Mutating a minibinder against a Porphyromonadaceae transcriptional repressor

The surface this binder covered had two neighbouring parts: a helical face where hydrophobic side chains lay among arginines and a lysine, and a glycine-containing loop with exposed backbone, flanked by strands. The target was a transcriptional repressor from a Porphyromonadaceae bacterium, and the binder was a helical miniprotein of 94 residues. All structures and binding outcomes here were computed, and none was measured.

Target sequence: MEDPVIIQKLEHREIKPTAMWILVLKTLLKQTYAISVNDLENILDRADRITLFRTLKTFEQHGLVHRIDDGTGVMKYALTREAYHSAPERFHIHFFCTQCEKTYCILNSAIPDFKLPVNFRMDDVSVVMKGICDNCNHQSRQKINASDKSAP

Starting binder: SFSEAQRLAFLNRNIKALRKKFPKTIDKFAAVVYGKLPKAEVDKRLSKVLDEFAAAMKGKISKKKIKSIKKAIKEMSINDAEEFLVQYMHGMAN

A model of the two together, with the target as the first chain:
């Protein structure tokens, strides 16, 4: 994605673009899974972790990213889908792969209607599913397919 | 937002691994996070947490990096400080 488009996305969220914030947003746009501050630091080899953390908190405050507790104890961040479009993302459905430990945002899936007790009010809901992701499942299928070529 | 019970559960899931590598720092930080303390007492205990953090990080990261982390932590809310230190020490534990 070109820098002018990235700058427009930041300005749409009332975030004054800096070189660091443009770089972080570009990096997040390339990811297909939620990332931790440590992951972001490893990708952006020369970036300072304090600066990256503060950038993610600023992006969260302006609705550009959302924070995910996937049960690992370390928070992860993913781009909020409405940051690129006019419609807000209404669901926070995530998938934690127990093999590679990546957490994916599940797009276009609806959270089921929950029946609440009388006088309970739902203000927000978040779903984290656990299992094996496509990439890890594909690696397992490659091993199975090699075994099938040997079998009758 | 976390309730006190949720914060304890969160830290317990991570504290066992971190306590093996950073026992004094984790114990002192848990006391800050879970105590209902006046601001002055929070600041005092947080300063001791940061001193223990600096001792634990000696030789692992530069003195300049330790100093900037301590300064940044003091400028954060206690919740952001918790998140930052947990993820930082978790990364060092791996």
């Amino acid at each position: 994605m070109e820098d002018p488009v990235i700058i427009q996305k930041l300005e749409h969220r009332e975030i004054k673009p800096t070189a660091m914030w443009i770089l972080v947003l570009k990096t997040l746009l390339k990811q297909t899974y939620a990332i931790s501050v440590n992951d972001l630091e490893n990708i952006l080899d020369r970036a300072d972790r304090i600066t990256l953390f503060r950038t993610l908190k600023t992006f969260e405050q302006h609705g550009l990213v959302h924070r995910i507790d996937d049960g690992t104890g370390v928070m992860k961040y993913a781009l909020t889908r409405e940051a690129y479009h006019s419609a807000p993302e209404r669901f926070h459905i995530h998938f934690f792969c127990t093999q590679c430990e990546k957490t994916y945002c599940i797009l276009n899936s609806a959270i089921p209607d929950f029946k609440l007790p009388v006088n309970f009010r739902m203000d927000d809901v978040s779903v984290v599913m656990k299992g094996i992701c496509d990439n890890c499942n594909h690696q397992s299928r490659q091993k199975i397919n090699a075994s099938d070529k040997s079998a009758p | 937002s976390f309730s006190e019970a949720q914060r304890l559960a969160f830290l317990n899931r991570n504290i066992k691994a971190l306590r093996k590598k950073f026992p004094k720092t984790i114990d002192k930080f848990a006391a800050v996070v879970y105590g209902k303390l006046p601001k002055a007492e929070v600041d005092k205990r947080l300063s001791k947490v940061l001193d223990e953090f600096a001792a634990a990080m000696k030789g692992k990261i530069s003195k300049k990096k330790i100093k900037s982390i301590k300064k940044a932590i003091k400028e954060m809310s206690i919740n952001d400080a918790e998140e930052f230190l947990v993820q930082y020490m978790h990364g060092m534990a791996n």

At the start, binder helix 5 lay across the target's helical face, with F84 against target R49, I50 and F53, and with D80 and E83 paired to target K57. Helix 4 met target I50 and R54, while helix 1 reached the loop around target G73. Each candidate was made from the working design, meaning the best one so far. Mutated positions always refer to the binder.

Candidate 1. Following E to K at position 83, predicted binding was greatly reduced. In helix 5, E83 had formed salt bridges with target K57 and R67, hydrogen-bonded to Y77 and rested against F53 and M75. Lysine put a positive charge between those basic residues, and repulsion probably explains why the binder could no longer be placed reliably. The mutation was dropped.

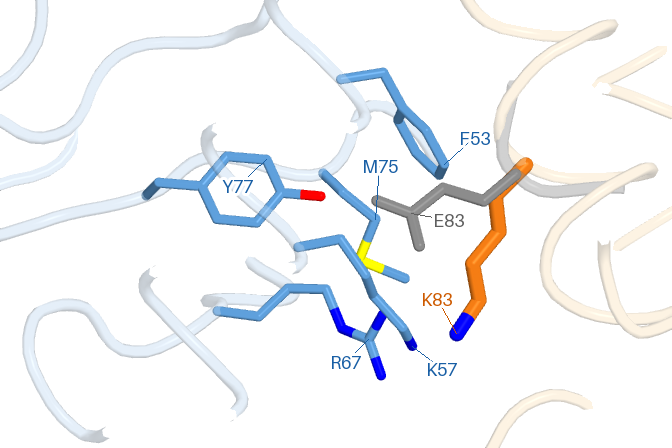
E to K at position 83, with the old side chain gray, the new one orange, and target F53, K57, R67, M75 and Y77 blue. These views use one predicted model apiece and draw its polar contacts as dashes; the text follows the consensus of the predictions, so the two can differ.

Candidate 2. With R to H at position 13, A to V at 72, E to Y at 83 and Y to F at 88, the binder was expected to come out far behind the working design. No dependable pose emerged. Losing the E83 salt bridges was a plausible cause, but A72 had touched target I50, Y88 had lain against target R49, and R13 had grazed the loop, so the blame could not be assigned. None was kept.

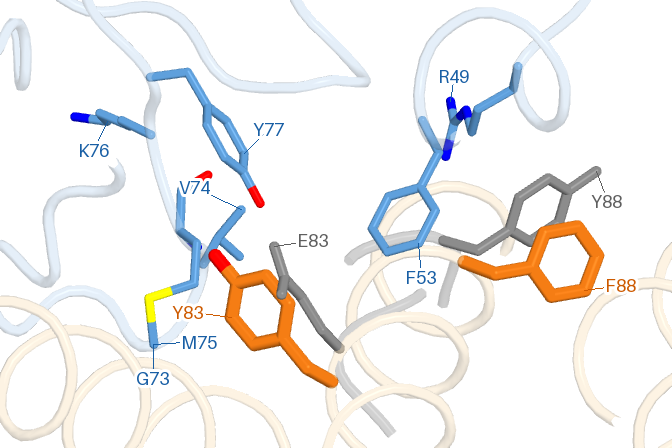
E to Y at position 83 and Y to F at 88, overlaid on the earlier pose near target R49, F53, M75 and Y77.

Candidate 3. N to D at position 79, in helix 5, strengthened modelled binding. Neither residue made a lasting contact with the target, so the contacts did not explain the gain. Extra negative charge may have suited the basic surface or steadied the start of the helix. D79 entered the working design.

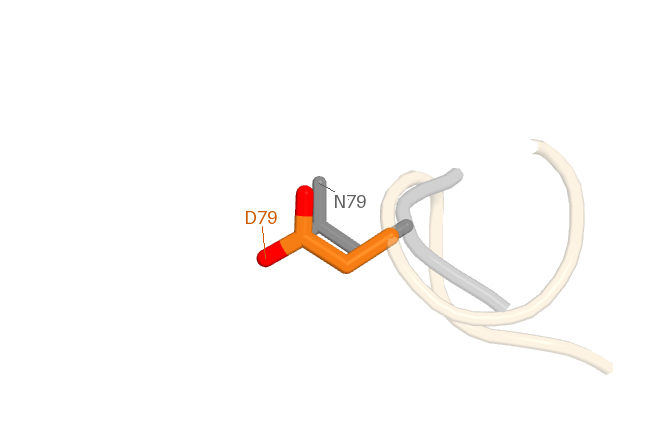
N to D at position 79, with no target residue near enough to draw.

Candidate 4. For F to R at position 10, N to S at 14, Q to E at 87 and M to E at 92, the model expected binding to fall sharply. F10 had covered target D69, G73 and M75, whereas arginine only brushed G73. Serine lost the hydrogen bond from N14 to the target G73 backbone. E87 still touched target V37 and E92 gained a salt bridge to target R49, but the binder shifted. A looser hold on the loop may have outweighed the new pairing, and the set was discarded.

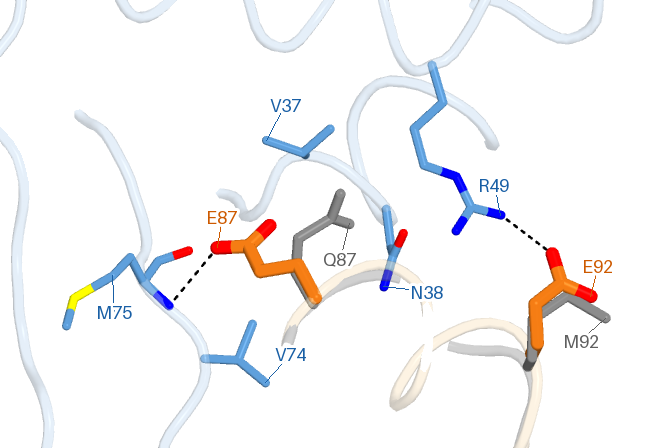
Q to E at position 87 and M to E at 92, with target V37, N38, R49, V74 and M75.

Candidate 5. Following N to Q at position 14, I to R at 66, H to Y at 90 and G to D at 91, predicted binding was enhanced. Q14 preserved the hydrogen bond to target G73, Y90 touched target G73 as well as V74, and D91 formed a salt bridge with target R49, which glycine had hardly reached. Position 66 stayed off the interface. Nearby, binder Q87 left target V37 to hydrogen-bond with the backbone of G73 and M75, although binder K65 lost its salt bridge to target D48. A closer fit to the loop and the new charge pair probably helped, but no mutation was isolated. All four were carried forward.

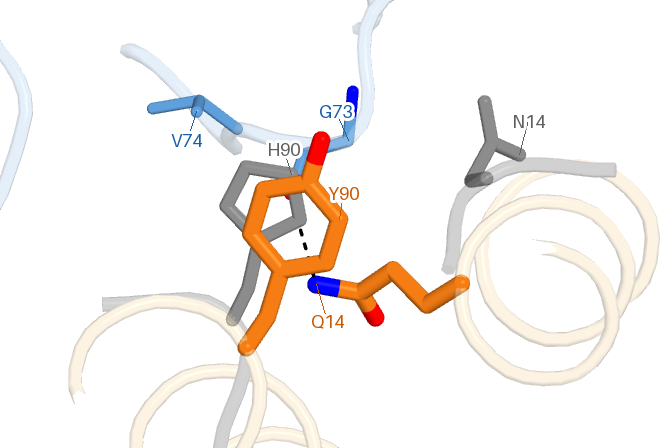
N to Q at position 14 and H to Y at 90 beside target G73 and V74, with the old binder overlaid on the new pose.

Candidate 6. Y to F at position 90 was predicted to finish behind the working design. Without its hydroxyl, this helix 5 ring still met target G73 but left V74, and binder R13 came away from target G71. A polar tip may have suited this spot beside the loop. Tyrosine stayed.

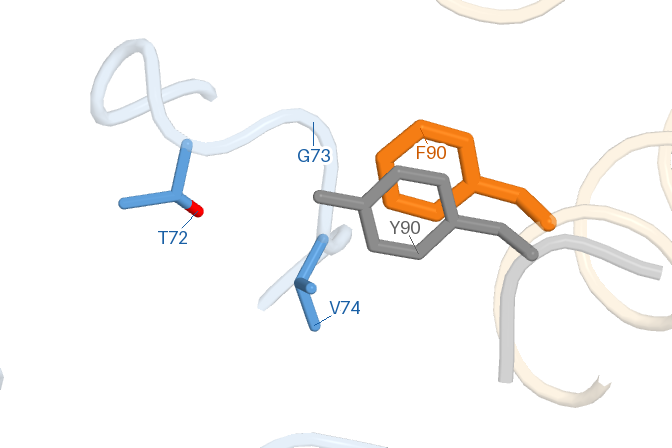
Y to F at position 90, with target T72, G73 and V74.

Candidate 7. Q to S at position 6, Q to F at 14, I to V at 69 and A to G at 72, spread over helices 1 and 4, greatly weakened computed binding. F14 still touched target G73, but its side chain could not hydrogen-bond to the backbone, and binder Q87 lost its bond there too. The smaller residues at 6, 69 and 72 drew back from the target. Leaving the loop backbone without partners was one possible cause, and the set was rejected.

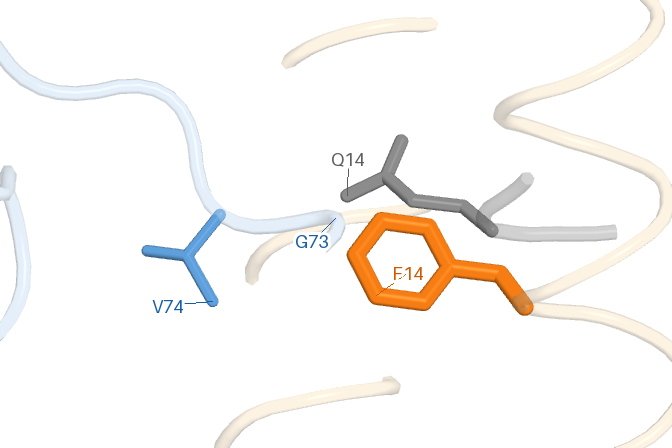
Q to F at position 14, with target G73 and V74.

Candidate 8. For Q to K at position 6, the model expected binding to hold roughly steady. Glutamine in helix 1 had only skimmed target D69, D124 and S126, while lysine made a salt bridge with D124. However, binder Y90 and D91 lost their packing against target V74 and R49, respectively, which may have cancelled any benefit. Q6 was retained.

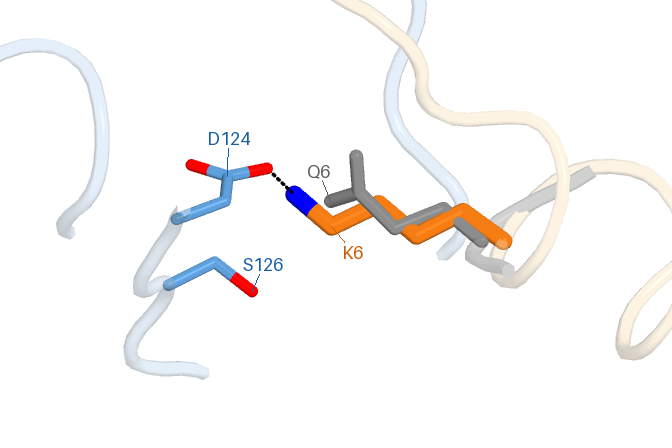
Q to K at position 6, with target D124 and S126.

Candidate 9. Following F to K at position 2, Q to W at 6, E to K at 83 and Q to N at 87, predicted binding was much reduced. The model settled on no trustworthy arrangement. The charge reversal at 83 had already been damaging alone and might have sufficed. The set also removed the F2 ring from target R67, D69 and M75 and shortened the amide that had reached the loop backbone from 87. Nothing was adopted.

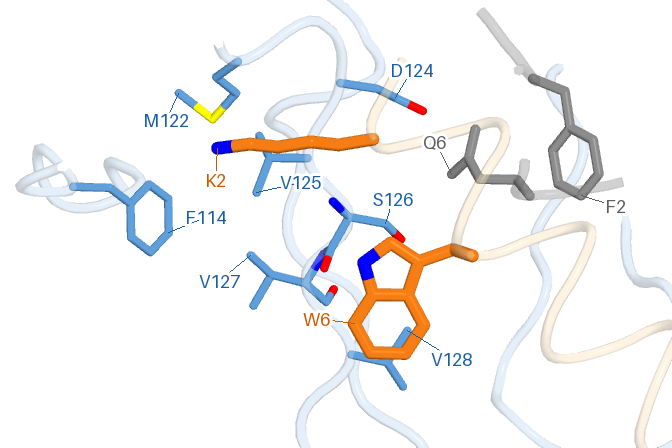
Q to W at position 6 and F to K at 2, overlaid on the earlier pose near target F114, M122, D124 and S126.

Candidate 10. Tested alone, A to G at position 72 came out about level with the working design in the prediction. Removing the methyl group loosened contact with target I50, but binder M76 came to rest against that residue, perhaps compensating. This suggested that glycine alone had not caused the loss in candidate 7. Alanine stayed.

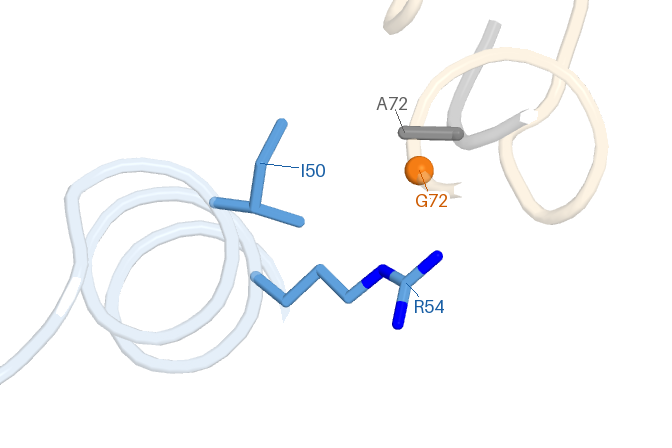
A to G at position 72, with target I50 and R54.

Candidate 11. F to L at position 2, I to T at 69, F to N at 84 and Y to R at 88 severely weakened modelled binding. The binder's placement became uncertain. Asparagine was probably a poor substitute for the ring covering target I50 and F53, and arginine at 88 may have repelled target R49, though the effects could not be separated. The working design stood.

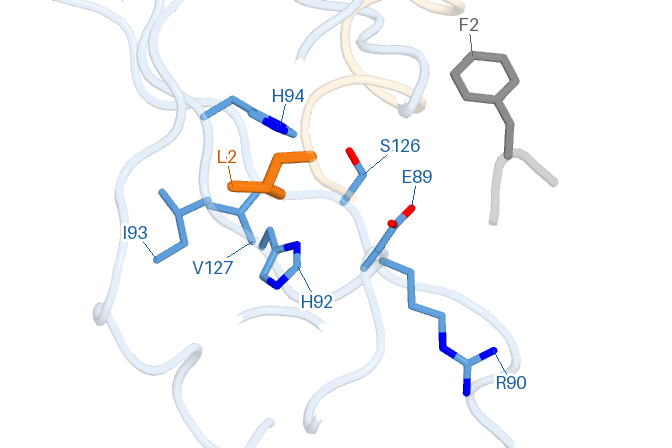
F to L at position 2, overlaid on the earlier pose near target E89, R90, H92 and H94.

Candidate 12. For Q to K at position 14, the model expected binding to fall. Lysine kept both the packing and the backbone hydrogen bond at target G73, so its own contacts did not explain this. The cost may have been indirect, since binder Q87 lost its bond to G73, and binder R13 and Y88 lost their packing against target G71 and R49. Glutamine was kept.

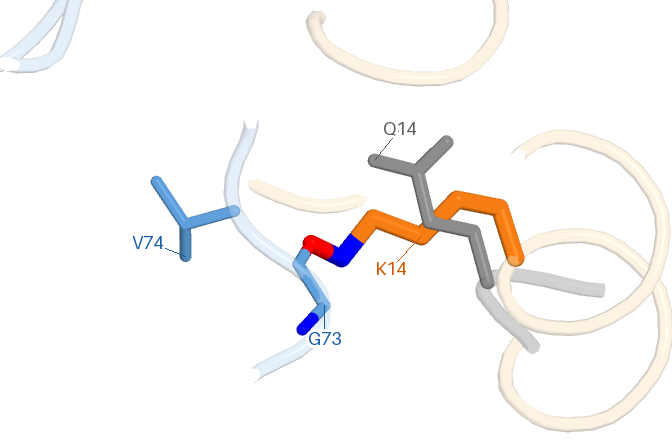
Q to K at position 14, with target G73 and V74.

Candidate 13. Following F to Y at position 2, S to V at 3, R to L at 13 and F to L at 84, computed binding was sharply reduced. Valine gave up the hydrogen bond from S3 to target D124, L13 gave up the salt bridge from R13 to target D69, and Y2 moved onto target D124. L84 reached target F53 but no longer R49 or I50. The binder shifted, and its Q87 lost the bonds to the loop backbone. Several losses probably added up, and the set was dropped.

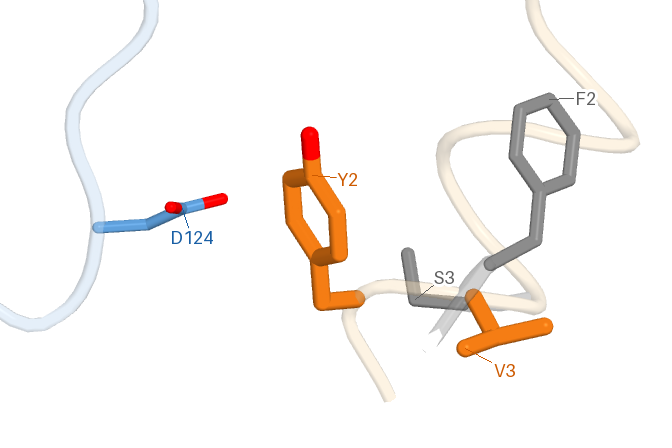
F to Y at position 2 and S to V at 3 near target D124, with the old binder overlaid on the new pose.

Candidate 14. S to T at position 47 was expected to run about even with the working design. This helix 3 site made no persistent target contact with either residue, so the added methyl presumably had little to act on. Serine remained.

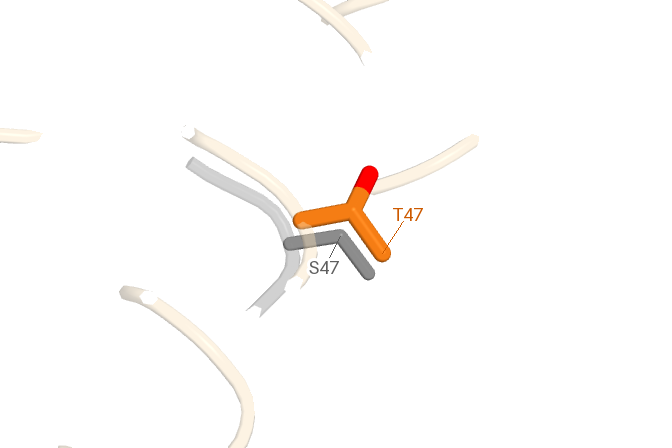
S to T at position 47, with no target residue within drawing distance.

Candidate 15. E to Q at position 82, in helix 5, left predicted binding essentially as it was. Unlike neighbouring E83, neither side chain engaged the target, which suggested that the placement of an acid mattered more than net charge. Glutamate stayed.

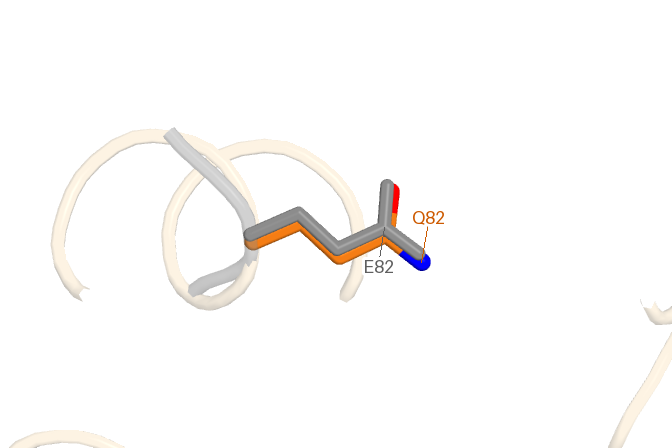
E to Q at position 82, with no target residue close enough to show.

Candidate 16. For Y to R at position 90, the model expected binding to hold about level. Arginine left target V74 and only grazed G73, while binder Q14 lost its backbone hydrogen bond and binder R13 left target G71. The contacts therefore did not explain why arginine was tolerated when phenylalanine was not, though both results fitted a preference for a polar group. Y90 was retained.

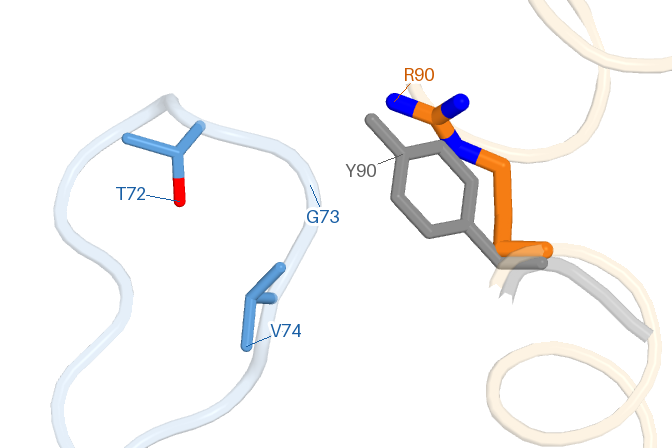
Y to R at position 90, with target T72, G73 and V74.

The best design overall was candidate 5, carrying Q14, R66, D79, Y90 and D91. It was predicted to bind far better than the start, with a confidently modelled interface.

Final binder: SFSEAQRLAFLNRQIKALRKKFPKTIDKFAAVVYGKLPKAEVDKRLSKVLDEFAAAMKGKISKKKRKSIKKAIKEMSIDDAEEFLVQYMYDMAN

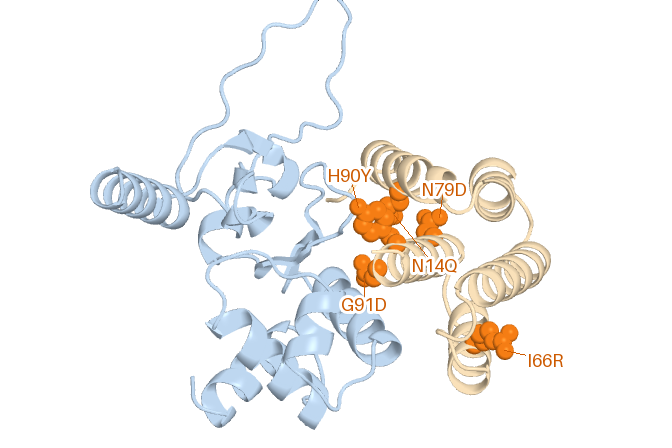
The whole final complex, with the target pale blue, the binder pale orange, and side chains that differ from the start as orange spheres.

On the target's helical face, the predictions favored hydrophobic cover surrounded by well-placed acids. Binder F84 and M76 covered the patch at target I50 and F53, and binder Y88 lay against target R49. Binder E75, D80, E83 and D91 paired with the basic rim of target R49, R54, K57 and R67. The clearest single-mutation evidence supported E83 and, despite its lack of direct contact, D79.

Around the target loop, they favored aromatic rings at binder positions 2 and 10, neutral amides at 14 and 87 to meet the backbone, and a polar-tipped residue at 90. Binder S3 and R13 served target D124 and D69, although positions 2, 3, 10, 13, 84 and 87 were only ever mutated in groups. The changes to avoid were lysine at 83 or 14, phenylalanine at 90 and, less certainly, loss of the rings at 10 and 84. An added salt bridge did not by itself guarantee better predicted binding.